# Mutations in a nanobody designed against a DUF6950 family protein

Target, a DUF6950 family protein from Enterobacterales: MEIQVMNKRTRIQHLLAHAEEVLSKPYELGTNDCNIIVVRAIDILCDTEYTPIAYGQYSTVKDGLQIFKDNGYEDLEDLVSKHGVITEFPVIGDIMIDNLNASIVLNDVILAVNHTTKQFEVKRLSEYRDKVFYTIKG

Starting nanobody, numbered sequentially along its chain: DVQLVESGGGLVQPGGSLRLSCAASESISNIPLMAWYRQGPGEQRELVAVIWRNGITYYADSVKGRFTISRDNAKNMVYLLMSNLRPEDTAVYYCNRVDDGPWGQGTQVTVSS

Every structure, gain and loss described here was estimated by computation rather than measured.

## Step 1: P32->V + W52->F

This pair was predicted to be strongly advantageous and became the reference, the design used for subsequent comparisons. In CDR1, V32 kept proline's contacts with target helix residues L16 and A17 and exchanged Q13 for E20. In CDR2, F52 lost tryptophan's hydrogen bond to the target L16 backbone but still lay against E20, L23 and V122. Nonpolar fit may have mattered more than that bond.

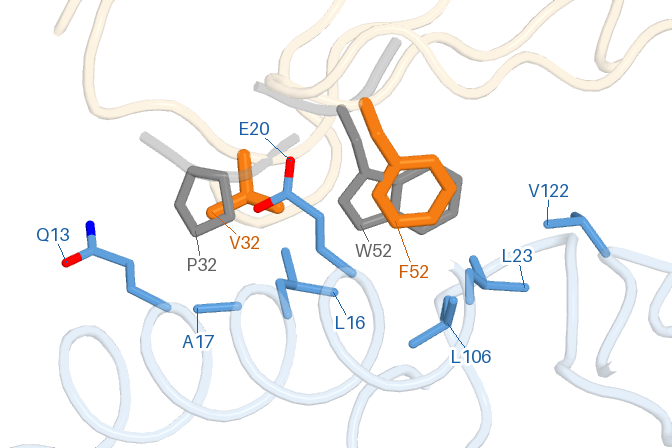
P32->V + W52->F near target L16, A17, E20, L23 and V122, with old side chains gray, new ones orange and target residues blue. Each close-up shows one of several predicted models, with close polar atoms joined by dashes; only those that persist from model to model count as bonds in the text.

## Step 2: V32->F + N54->K

The prediction was damaging, and the reference stood. F32 touched target Q13 instead of E20, perhaps because a ring fitted the helix less well than valine. In CDR2, K54 kept asparagine's backbone hydrogen bond to target E20, but its positive charge added no salt bridge.

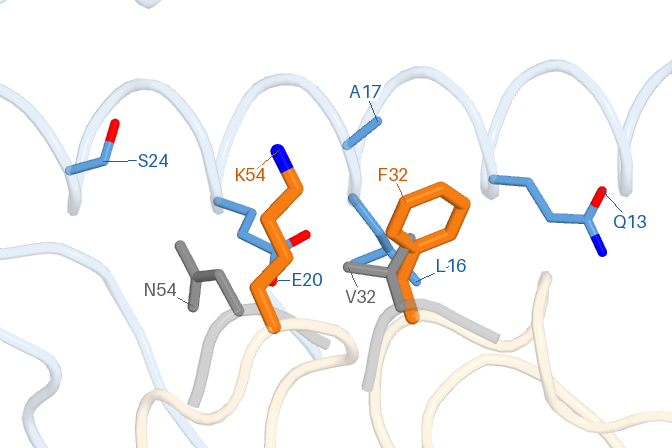
V32->F + N54->K near target Q13, L16, A17 and E20.

## Step 3: V50->I + R53->W

These CDR2 mutations were predicted to be severely damaging and were discarded. I50 pressed against target V109, which valine had only grazed. W53 retained the backbone hydrogen bond to target E20 but, being uncharged, lost arginine's salt bridge, a plausible cost. Binder F52 also lost contact with target V122.

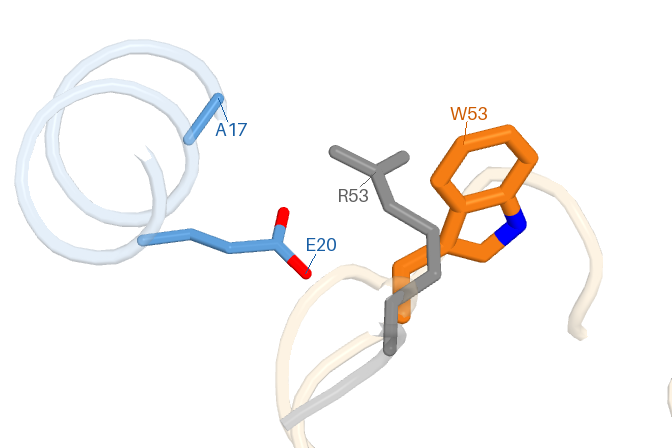
R53->W beside target A17 and E20.

## Step 4: I56->H + Y58->V

This CDR2 pair was also set aside, being predicted to be damaging. H56 touched target L23 as isoleucine had. V58 kept target V109 and V122 but fell short of K123 and R124, suggesting that tyrosine's reach along this strand was useful. A new salt bridge from binder framework D61 to target R124 did not rescue the design.

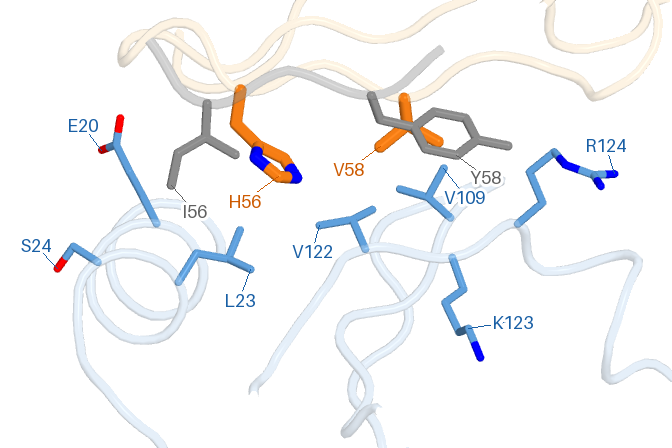
I56->H + Y58->V near target L23, V109, V122, K123 and R124.

## Step 5: L33->R + D99->Q

The computed effect was severely damaging, and the reference was retained. L33 in CDR1 and D99 in CDR3 had both rested against target L16. The variant could not be placed reliably, so its contacts were unknown, although arginine's charge may have suited that nonpolar surface poorly.

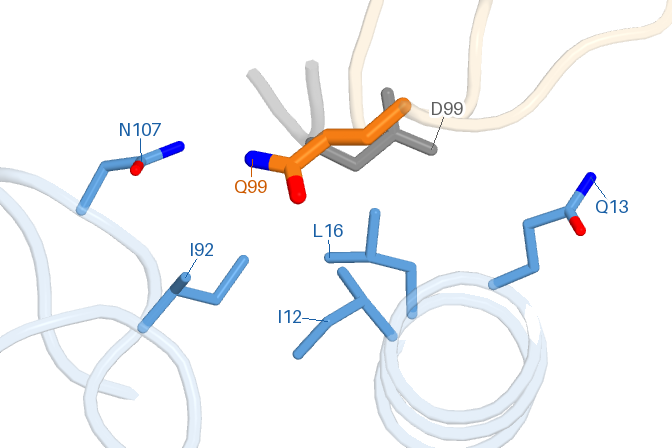
D99->Q with target I12, Q13 and L16.

## Step 6: I56->Y + D99->E

Predicted to be advantageous, this pair became the new reference. Y56 preserved isoleucine's contact with target L23, extended to V122 and hydrogen-bonded to the V122 backbone. E99, a methylene longer than aspartate, reached target I12 as well as L16. Added reach at either position could explain the gain.

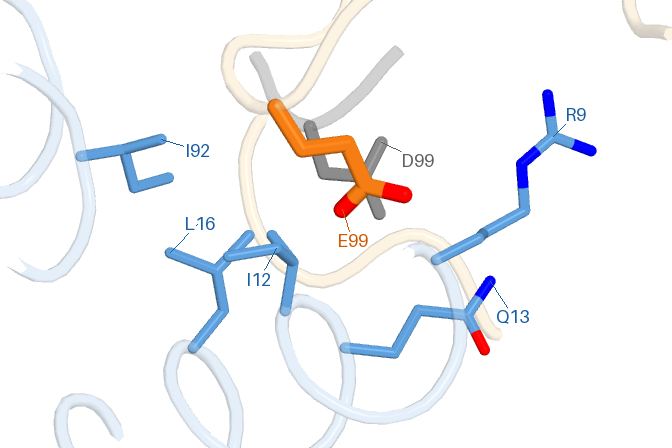
D99->E near target R9, I12, Q13 and L16.

## Step 7: Y56->L + Y58->R

Replacing both tyrosines was predicted to be severely damaging, so both stayed. Together they had covered target L23, V109, V122 and R124. No dependable binding arrangement emerged for the variant. Losing the rings and placing arginine near target R124 were possible causes.

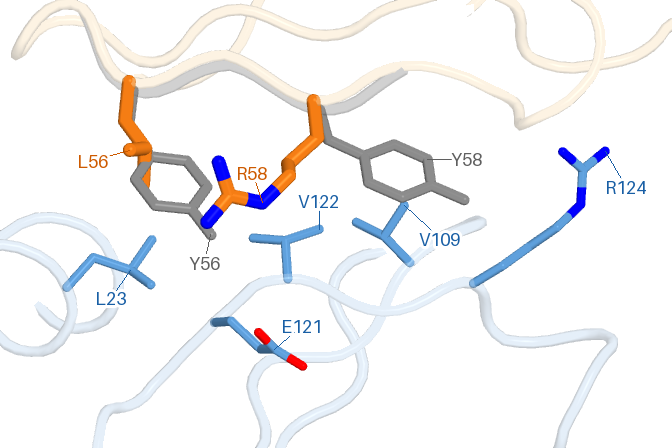
Y56->L + Y58->R, laid onto the earlier design's pose, near target L23, V109, V122 and R124.

## Step 8: L33->F + R53->S

These mutations were rejected, with a predicted effect that was severely damaging. F33 kept target L16 and added N107, while binder E99 lost I12 and L16 and approached the like-charged target D108, possibly through crowding by the ring. S53 hydrogen-bonded to target E20 but lacked arginine's salt bridge and packing.

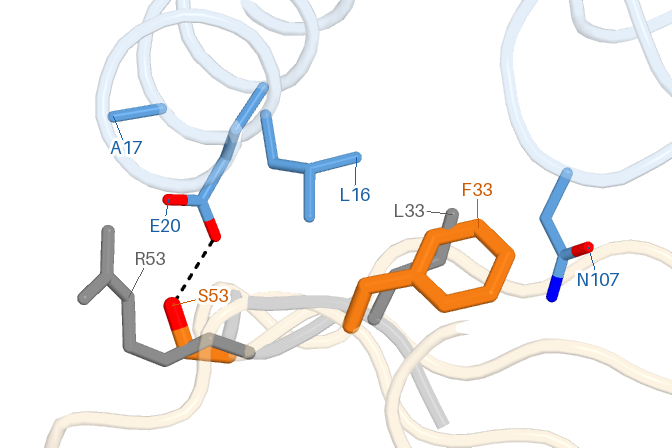
L33->F + R53->S near target L16, E20 and N107.

## Step 9: F52->S + R53->V

The pair was predicted to be severely damaging and was not kept. F52 had lain against target A19, E20, L23 and V122, and R53 had paired with E20. The variant's position on the target was uncertain, perhaps because a broad nonpolar side chain and a complementary charge were removed together.

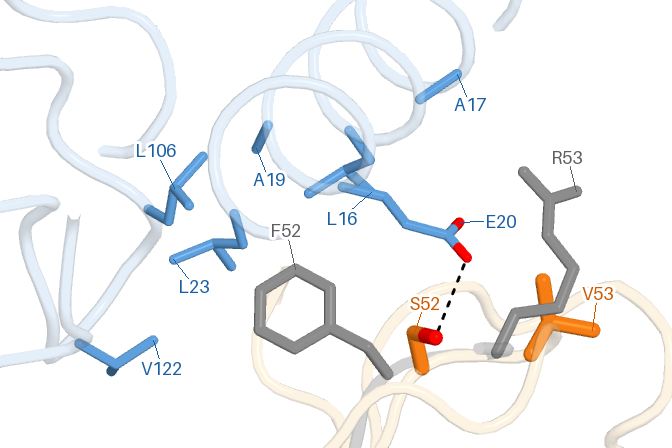
F52->S + R53->V near target A19, E20, L23 and V122.

## Step 10: V32->G + E99->N

Shortening these residues was severely damaging in the prediction, leaving the reference unchanged. G32 only skimmed target L16 and E20 and lost A17. N99 left target I12 and L16 and merely brushed N107. Reduced coverage of the helix probably contributed.

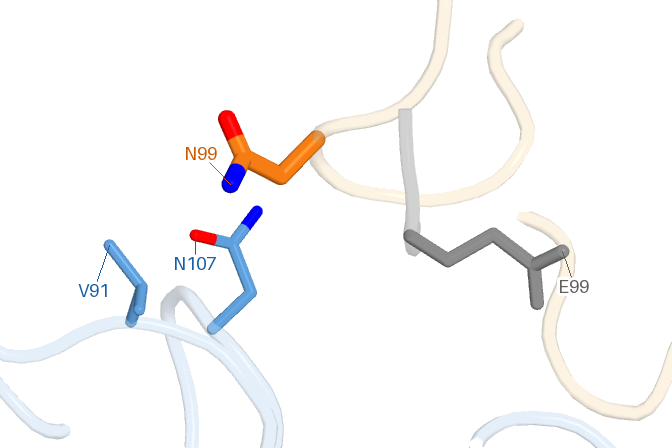
V32->G + E99->N, showing the latter near target V91 and N107, with the old binder laid onto the new pose.

## Step 11: V32->P + Y56->H

This combination was predicted to be severely damaging and was dropped. Restored proline touched target L16 and A17 but not E20. H56 kept target L23 but lost both the packing and the backbone hydrogen bond at V122. Each thus surrendered contacts gained earlier, though their separate costs were unresolved.

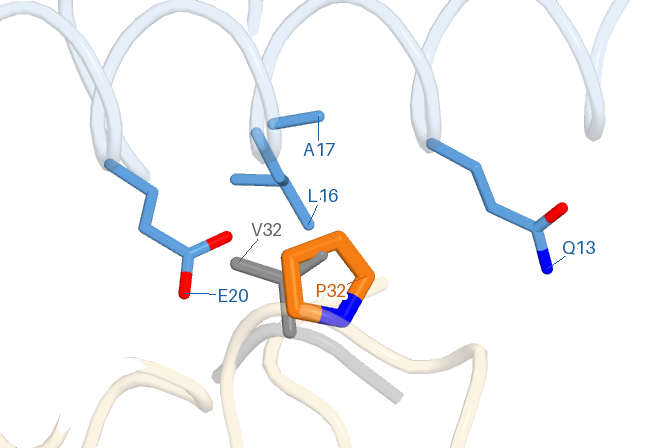
V32->P beside target Q13, L16, A17 and E20.

## Step 12: R53->H + Y58->W

The reference again stood, as the predicted effect was severely damaging. H53 packed against and hydrogen-bonded to target E20 without forming arginine's salt bridge. W58 matched tyrosine's contacts with target V109, V122 and R124, while binder F52 lost V122. The missing charge pair or tryptophan's bulk may have been responsible.

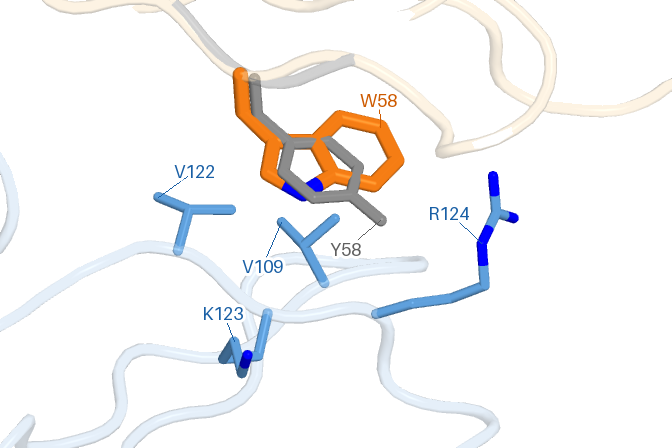
Y58->W against target V109, V122, K123 and R124.

## Step 13: L33->V + D100->G

These mutations were predicted to be advantageous and were carried forward as the new reference. V33 touched target L16 as leucine had, and neither aspartate nor glycine at CDR3 position 100 made a persistent target contact. Binder V98 shifted its packing from target N107 to L16, while binder E99 lost I12. The contacts did not clearly explain the gain.

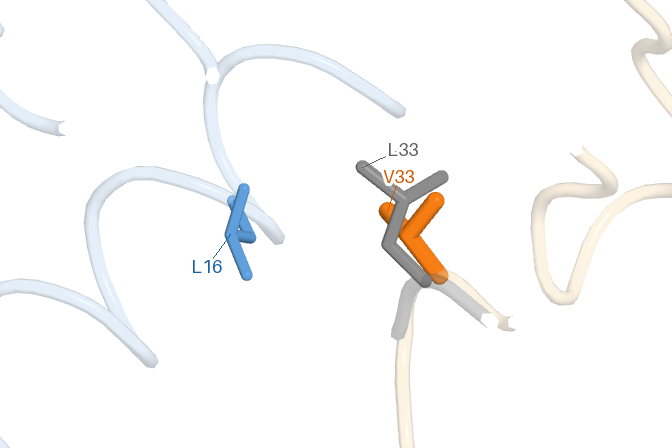
L33->V beside target L16.

## Step 14: V32->T + Y58->K

Predicted to be severely damaging, this pair was not adopted. T32, similar to valine in shape but polar, kept target L16 and E20 and lost A17. K58 touched target V122 and hydrogen-bonded to its backbone but gave up V109 and K123. Binder V33 also left target L16, consistent with poorer nonpolar packing overall.

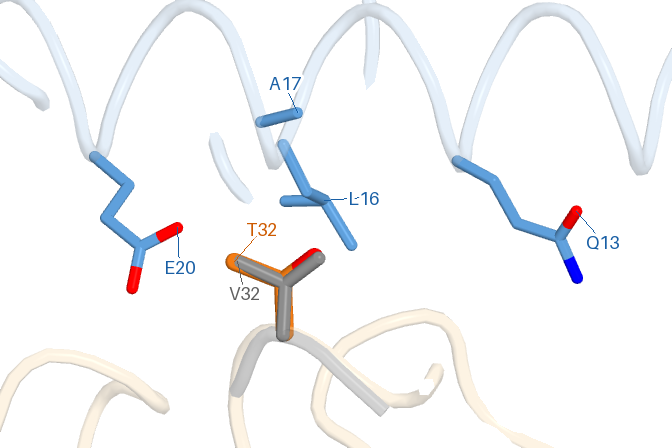
V32->T beside target L16, A17 and E20.

## Step 15: Y56->V + Y58->D

The predicted outcome was severely damaging, and the tyrosines were retained. V56 touched only target L23, losing the packing and hydrogen bond at V122. D58 kept target V122 and formed a salt bridge with R124 but lost V109 and K123. The new charge pair apparently could not replace the aromatic coverage.

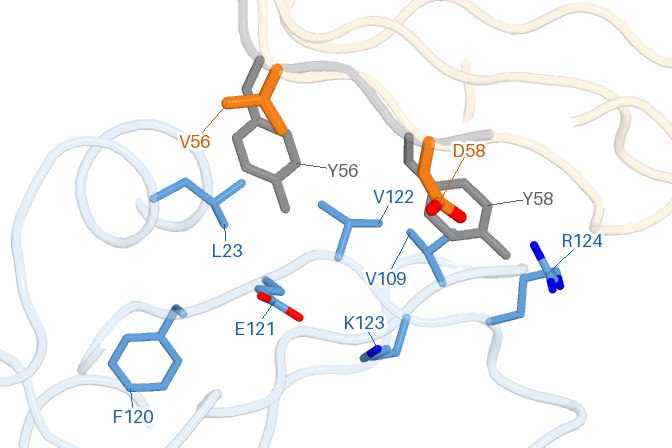
Y56->V + Y58->D near target L23, V109, V122, K123 and R124.

## The final design and the target's preferences

The best design came from step 13 and carried P32->V + L33->V + W52->F + I56->Y + D99->E + D100->G. It was predicted to be strongly advantageous relative to the start, with a confidently modelled interface.

Final nanobody: DVQLVESGGGLVQPGGSLRLSCAASESISNIVVMAWYRQGPGEQRELVAVIFRNGYTYYADSVKGRFTISRDNAKNMVYLLMSNLRPEDTAVYYCNRVEGGPWGQGTQVTVSS

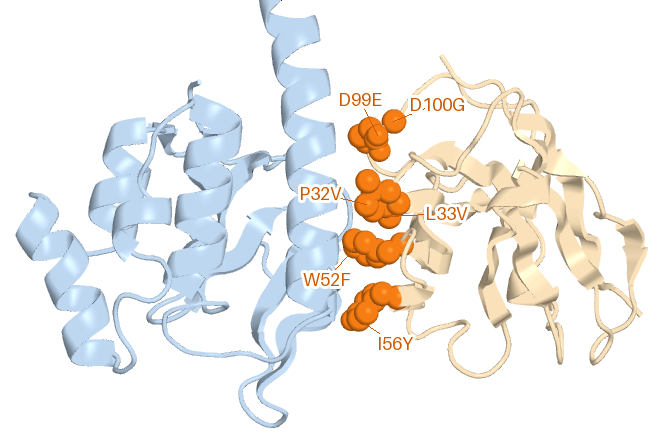
The final complex, with the target pale blue, the binder pale orange and side chains that differ from the start as orange spheres.

Because mutations came in pairs, preferences at single positions remained inferences. Against the target helix, the predictions favored compact nonpolar side chains: binder V32 on L16, A17 and E20, and V33 on L16, supported by V98 and the long side chain of E99. At target E20 they favored the positive charge of binder R53, alongside backbone hydrogen bonds from R53 and N54. Across target L23, V109 and V122 they favored the aromatic binder residues F52, Y56 and Y58, with Y56 also hydrogen-bonding to the V122 backbone.

The predictions disfavored designs with glycine, proline, threonine or phenylalanine at binder position 32, bulky or charged residues at 33, or amides at 99. Every design that replaced R53, Y56 or Y58 fared worse, even when it gained a hydrogen bond or salt bridge.